# Mutating a minibinder against an Aeromonas AraC family regulator

The target is an AraC family transcriptional regulator from Aeromonas.

Target sequence: MQGYILKNLSKKISIDELAAFVDLNPSYATTLFRKEVGLSPVEFIVSKRIEYVKFLLVTTNKPILDIAMDAGFGSSSRFYDAFTAAVNLTPVAYRKKHSKHHM

Starting binder: MKEELKRKFEEAARIGEEILKEGGTSKELLEEYKETLAEISSRIDPSGSEEAFLLQMQLMFAEIFFRRNDLERARKVLSKFEKSAEKVL

The two are predicted to dock like this:
């Protein structure tokens, strides 16, 4: 068992606060944001964290799960799913491909 | 660095106020606002507080309202943003 580390990235806390801030219900706020931005608010944050993971995979030798935790992912399975969906490679494969020519 | 991020948030708010004063029709100001949001995005530490992402998304909603000609909601968002940003930044 990989352990329950941890802090699951909440898919909802920021949405409720954001929707209240802009005076919209959460469902409509998500729909509007996705229409105008191309990603839901949660997906927007996840995409930023995946870019950070890619940077750390190339520039460090840290274990992959430590990098995921450093980037704010709280579940290893959600991290691997999100990374693979965004990058079309596993984190190990991505590191291997891009670190091969590292000086 | 938190100070540069703070300056960019303040810059976005100033441009937003200019858009409101002009009545929301300047494509140049709208594009300048969008570019400032992109600079904010590049300066947020993704491993840090979710509050910076929340502030960014508040400003992105103001842009959405500008582009939809909803100046009343855009004004309300920017006013609330300034109070919110004082507490975090």
């Amino acid at each position: 068992m990989q352990g329950y580390i941890l802090k699951n990235l909440s898919k909802k806390i920021s949405i409720d606060e954001l929707a209240a801030f802009v005076d919209l219900n959460p469902s409509y706020a998500t729909t509007l944001f996705r229409k105008e931005v191309g990603l839901s608010p949660v997906e927007f944050i996840v995409s930023k964290r995946i870019e950070y993971v890619k940077f750390l995979l190339v520039t460090t030798n840290k274990p992959i799960l430590d990098i995921a935790m450093d980037a704010g992912f709280g579940s290893s399975s959600r991290f691997y799913d999100a990374f693979t969906a965004a990058v079309n490679l596993t984190p190990v494969a991505y590191r291997k491909k891009h670190s091969k020519h590292h000086m | 660095m938190k100070e540069e991020l703070k300056r960019k948030f303040e810059e976005a708010a100033r441009i937003g106020e200019e858009i409101l004063k002009e009545g929301g029709t300047s494509k140049e100001l709208l594009e300048e606002y969008k570019e400032t949001l992109a600079e904010i995005s590049s300066r947020i530490d993704p491993s840090g507080s979710e509050e910076a992402f929340l502030l960014q998304m508040q400003l992105m909603f103001a842009e959405i309202f500008f582009r939809r000609n909803d100046l009343e909601r855009a004004r309300k968002v920017l006013s609330k943003f300034e109070k919110s940003a004082e507490k975090v930044l």

Every structure and effect on binding here comes from computation, not experiment.

## E31R and F61Y

On binder helix 3, Phe61 touches target Leu18, Val22, Ala29 and Phe33, while helix 2's Glu31 has no steady contact. Do E31R and F61Y weaken predicted binding?

Result: Yes, so the starting binder remains the working design. Arg31 makes no steady contact. Tyr61 hydrogen-bonds to the target's Ala29 backbone but leaves Leu18, suggesting that a hydroxyl displaces the ring in this greasy patch.

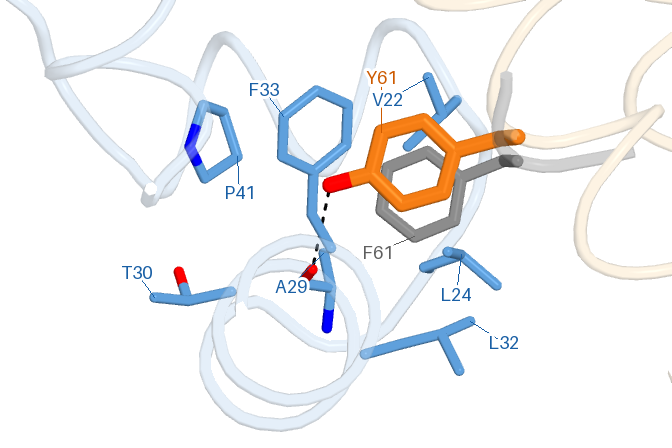
F61Y near target Ala29 and Phe33, with the old side chain gray, the new one orange and target residues blue. Each close-up shows one of several predicted models, with close polar atoms joined by dashes; the text counts only contacts that most of the models share.

## I44Q and S47A

On binder helix 2, Ser47 rests against target Tyr52, and Ile44 lacks a steady partner. With I44Q and S47A, is modelled binding tighter or looser?

Result: Much looser. Neither new residue holds the target, and binder Phe53 loses target Ile45. Losing the serine's contact may unsettle its surroundings.

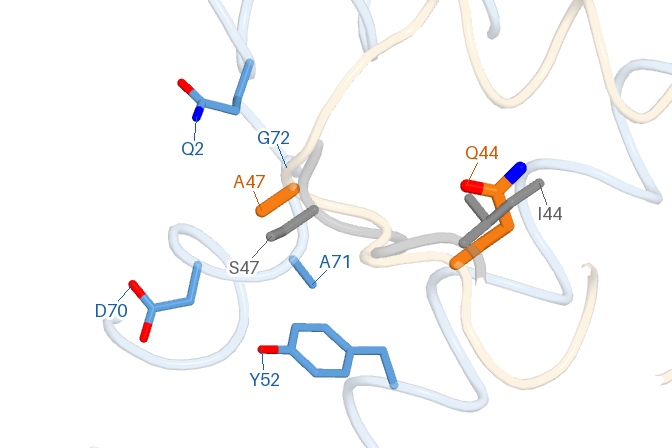
S47A and I44Q, with target Tyr52 and Asp70.

## Q58M and V77F

Binder Gln58 touches target Phe21, and Val77, on helix 4, meets target Val22. How do Q58M and V77F rate for binding?

Result: Very harmful, by prediction. Met58 only grazes target Leu18. Phe77 reaches target Leu18 and Val22, and its bulk may be why binder Phe61 loses Val22.

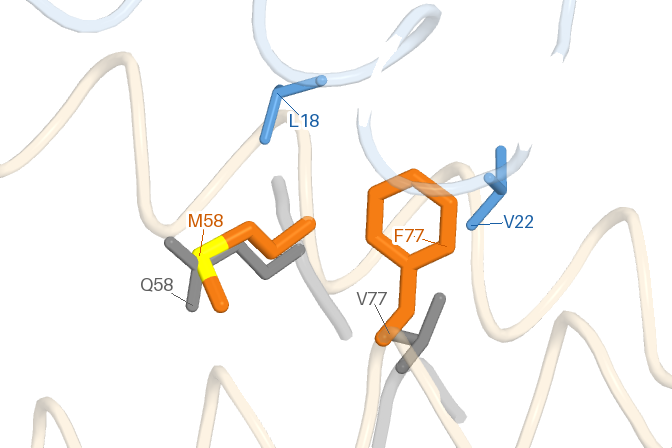
V77F and Q58M by target Leu18 and Val22, with the old binder overlaid on the new pose.

## D45S and V77A

Binder Asp45, on helix 2, has no steady contact, while Val77 meets target Val22. Do D45S and V77A send predicted binding up, down or leave it flat?

Result: Sharply down. Ser45 merely brushes target Lys48 and Tyr52. Ala77 loses Val22, probably because alanine is too short.

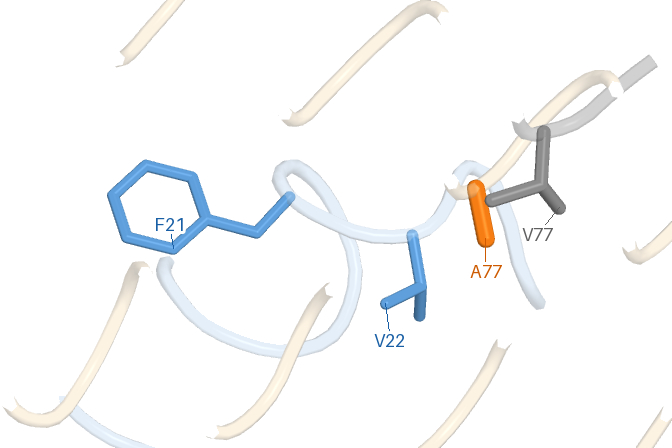
V77A beside target Phe21 and Val22.

## P46E and F81Y

Pro46, on binder helix 2, touches target Tyr52 and Arg49, with a backbone hydrogen bond to the latter. Helix 4's Phe81 skims target Phe21. Do P46E and F81Y make a weaker binder?

Result: Yes, it is predicted to be weaker. Glu46 moves to target Phe55, and Tyr81 has no steady contact. Binder Phe53, Phe61 and Phe65 all lose hydrophobic contacts, which may explain the decline.

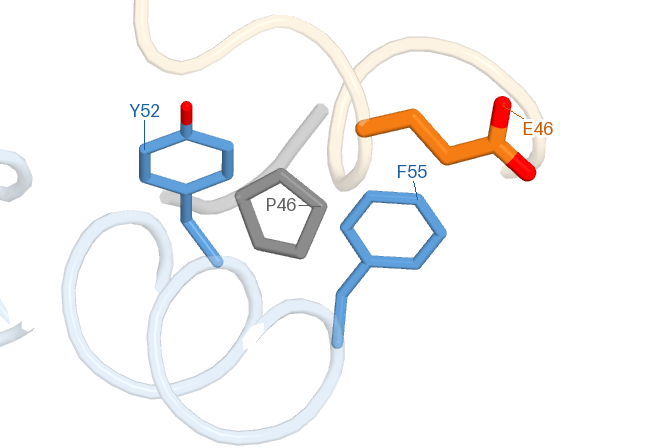
P46E near target Tyr52 and Phe55, with the old binder overlaid on the new pose.

## E50W and R68Y

On binder helix 3, Glu50 and Arg68 form salt bridges with target Arg49 and Glu36, respectively. Should E50W and R68Y tighten or loosen binding?

Result: Expected binding is far looser. Trp50 finds target Leu9, Ser10, Ile13 and Ile45, and Tyr68 hydrogen-bonds to Glu36. These contacts apparently cannot replace the charge pairs.

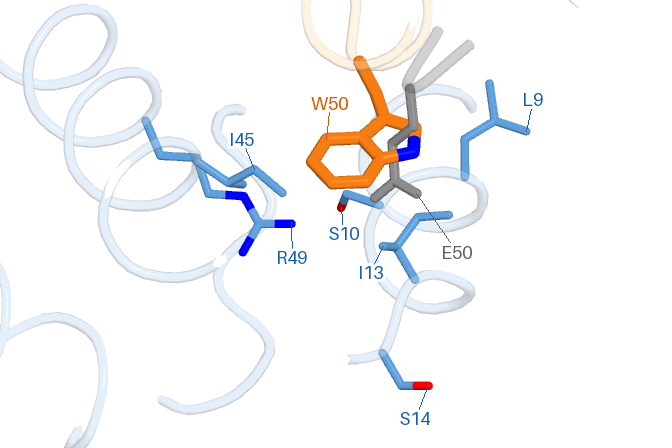
E50W among target Leu9, Ile13, Ile45 and Arg49.

## P46M and V77R

Binder Pro46 lies against target Arg49 and Tyr52, and Val77 against target Val22. How would you rate P46M with V77R?

Result: Very harmful to computed binding. Met46 only brushes target Tyr52 and Phe55. Arg77 bonds to target Asp23 and the Val22 backbone, but polar links may be a poor trade for valine's hydrophobic fit.

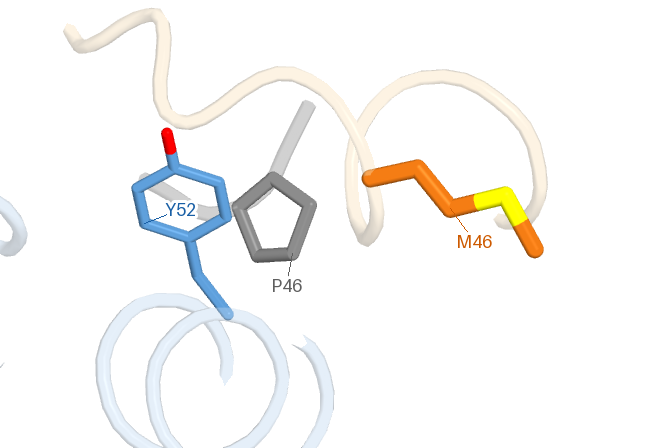
P46M near target Tyr52, with the old binder overlaid on the new pose.

## E28R and Q58K

Glu28, on binder helix 2, has no steady contact, and Gln58 leans on target Phe21. With E28R and Q58K, is predicted binding up, down or flat?

Result: Up, and this becomes the working design. Lys58 keeps Phe21, Arg28 has no steady partner, and binder Ser47 gains a hydrogen bond to the target's Asp70 backbone. Added positive charge may suit nearby target Glu17, though no salt bridge appears and neither mutation is tested alone.

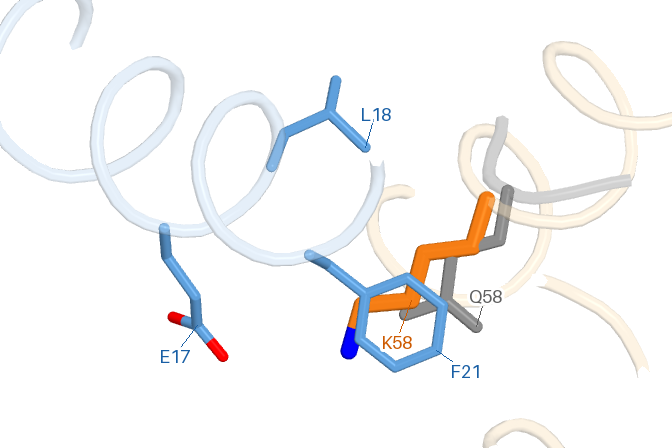
Q58K beside target Glu17, Leu18 and Phe21.

## I64R and R73H

Ile64, on binder helix 3, sits against target Leu32, Phe33 and Glu36. Helix 4's Arg73 skims target Val22, Asp23 and Leu24. Do I64R and R73H weaken predicted binding?

Result: Yes, greatly. The mutant cannot be placed reliably, so contacts offer no explanation. A charge in isoleucine's largely hydrophobic site is one plausible cause.

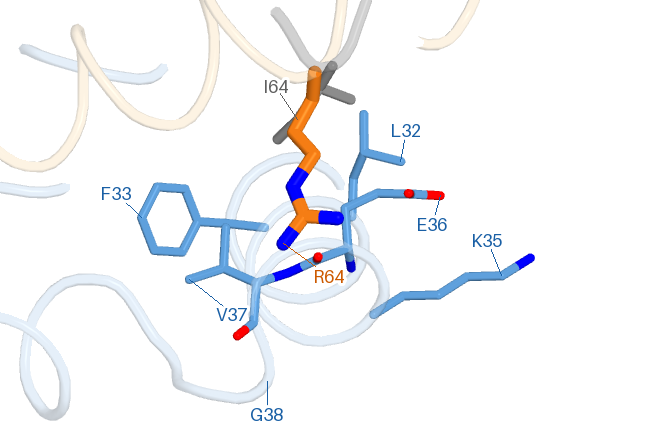
I64R overlaid on the earlier pose, near target Leu32, Phe33 and Glu36.

## P46M and M57L

Met57, on binder helix 3, nestles among target Leu18, Phe33, Pro41, Phe44 and Ile45, while Pro46 holds target Arg49 and Tyr52. Do P46M and M57L give tighter or looser modelled binding?

Result: Looser. Met46 shifts to target Phe55, and Leu57 loses Pro41. Branched leucine may lack the reach this pocket needs.

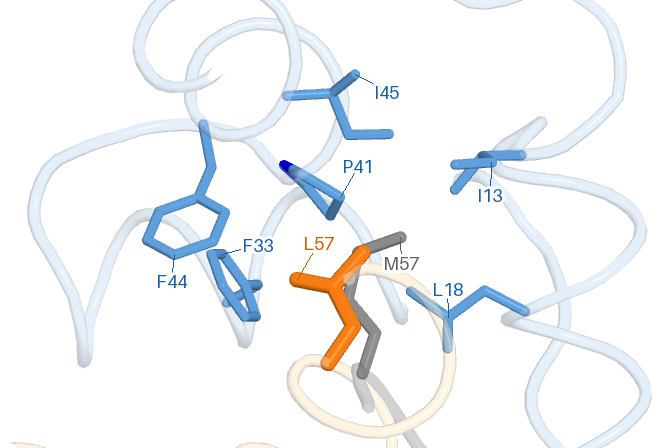
M57L among target Phe33, Pro41 and Phe44.

## K58T and I64T

Binder Lys58 touches target Phe21, and Ile64 covers target Leu32, Phe33 and Glu36. How do K58T and I64T rate?

Result: Very harmful to predicted binding. Thr58 keeps Phe21 and adds target Val22, but Thr64 loses Phe33. The smaller, more polar side chain probably covers that ring poorly.

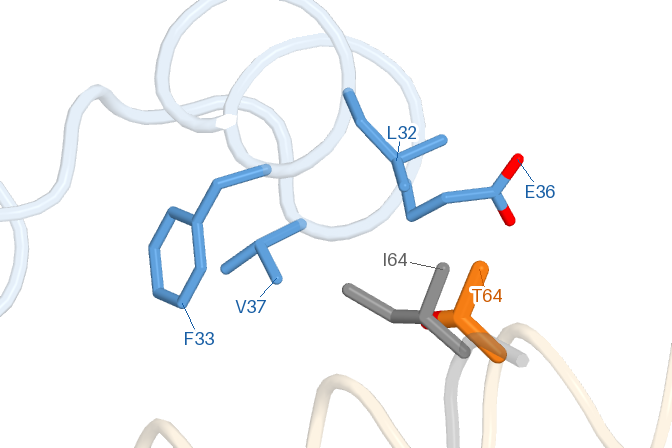
I64T beside target Leu32, Phe33 and Glu36.

## M57L and V77A

Binder Met57 fills the pocket around target Leu18 and Phe44, and Val77 now touches target Phe21 and Val22. With M57L and V77A, is computed binding up, down or flat?

Result: Far down. Leu57 loses Leu18 this time, and Ala77 only grazes Phe21. Shortening both side chains likely leaves gaps.

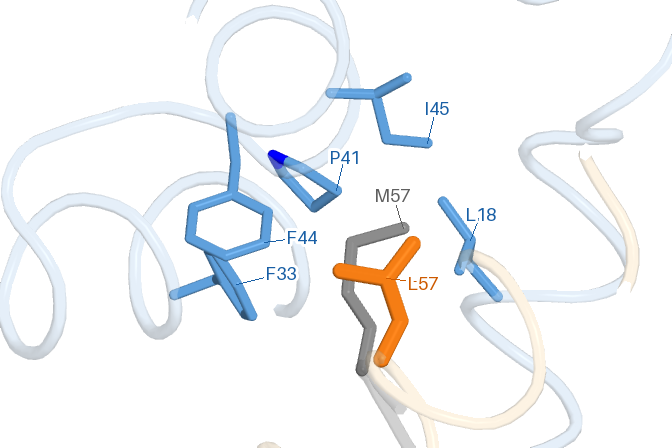
M57L among target Leu18, Pro41 and Ile45.

## P46M and F53L

Phe53, on binder helix 3, contacts target Ile45 and Lys48, while Pro46 meets target Arg49 and Tyr52. Do P46M and F53L make a weaker binder?

Result: No, it is predicted to be stronger and becomes the working design. Met46 meets target Phe55, Leu53 adds target Ile13 and Phe44, and binder Asp45 forms a salt bridge with Lys48. Since P46M also appears in losing mutants, leucine's fit is the likelier cause, though the two may cooperate.

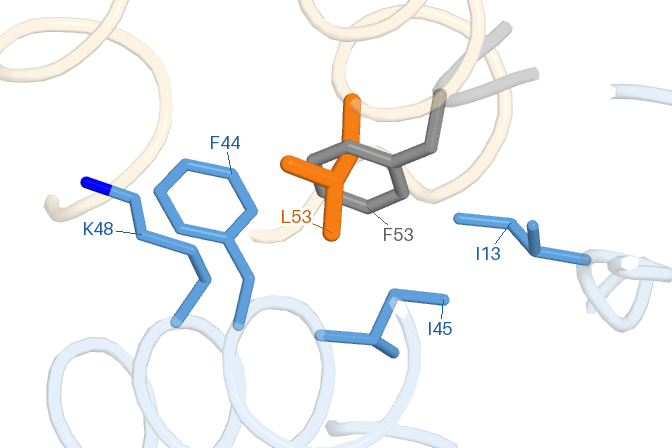
F53L among target Ile13, Phe44, Ile45 and Lys48.

## D45S and E51D

Binder Asp45 now pairs with target Lys48 but sits near the like-charged target Glu51. The binder's own Glu51, on helix 3, has no steady contact. Do D45S and E51D tighten or loosen predicted binding?

Result: Neither, so the working design stays. Ser45 hydrogen-bonds to target Glu51, and binder Asp51 finds no partner. Relieving repulsion may roughly offset losing the salt bridge.

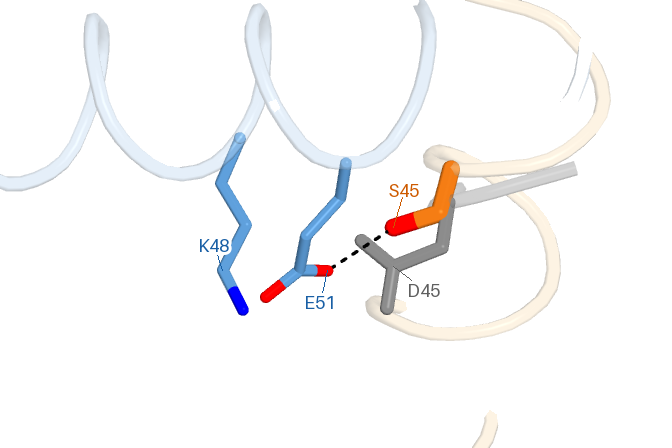
D45S near target Lys48 and Glu51.

## I44Q and D45S

Binder Ile44 lacks a steady contact, and Asp45 still lies by target Lys48 and Glu51. How would you rate I44Q with D45S?

Result: Beneficial to predicted binding, and both join the working design. Gln44 brushes Lys48, while Ser45 hydrogen-bonds to it, plausibly holding the lysine without repelling target Glu51. Each mutation appears earlier in a much poorer mutant, so context seems to matter.

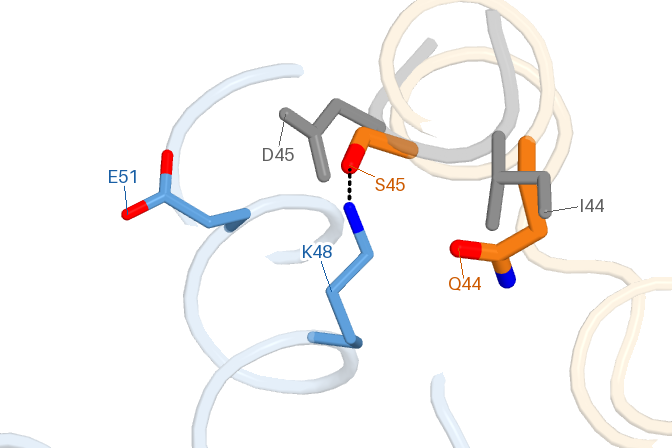
D45S and I44Q near target Lys48 and Glu51.

## K58M and F61I

Binder Lys58 rests on target Phe21, and Phe61 spans target Leu18, Val22, Ala29 and Phe33. With K58M and F61I, is modelled binding up, down or flat?

Result: Steeply down. Met58 swaps Phe21 for target Ile13, and Ile61 loses Val22 and Ala29. Isoleucine probably cannot fill the ring's space.

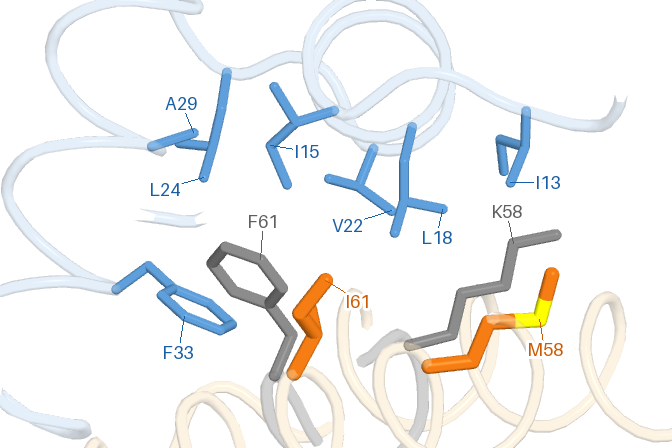
F61I and K58M among target Ile13, Leu18, Val22 and Phe33.

## The design with E28R, I44Q, D45S, P46M, F53L and Q58K

The best design carries these six mutations. It has a confidently modelled interface and is predicted to bind far better than the start.

Final sequence: MKEELKRKFEEAARIGEEILKEGGTSKRLLEEYKETLAEISSRQSMSGSEEALLLQMKLMFAEIFFRRNDLERARKVLSKFEKSAEKVL

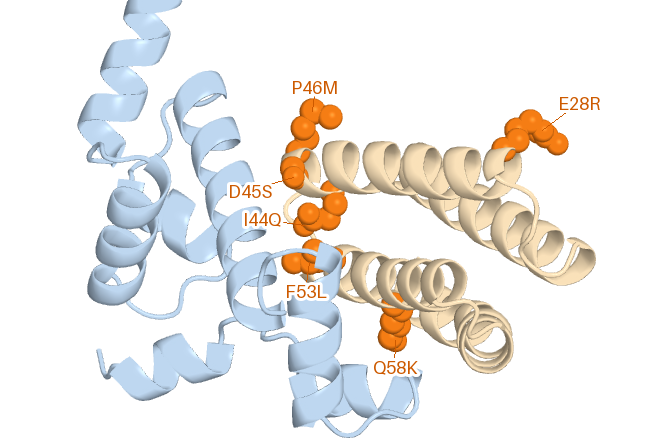
The final complex, with the target pale blue, the binder pale orange and mutated side chains as orange spheres.

## What this target wants

The predictions favor a hydrophobic face on binder helix 3: leucine at 53, long, flexible methionine at 57, phenylalanine at 61 and isoleucine at 64. Together they cover the target's Ile13, Leu18, Phe33, Phe44 and Ile45. On binder helix 4, modestly sized Val77 suits target Val22.

Around that core, they favor binder Glu50 and Arg68 for salt bridges to target Arg49 and Glu36, Lys58 against target Phe21, and small hydrogen-bonding Ser45 and Ser47 by target Lys48 and Tyr52.

They disfavor shortening binder positions 57 or 64, adding polarity at 61 or 64, removing the ring at 61, trading the salt bridges for aromatics, and making 77 tiny, bulky or charged. Because every mutant carries two mutations, each single-position preference remains an inference.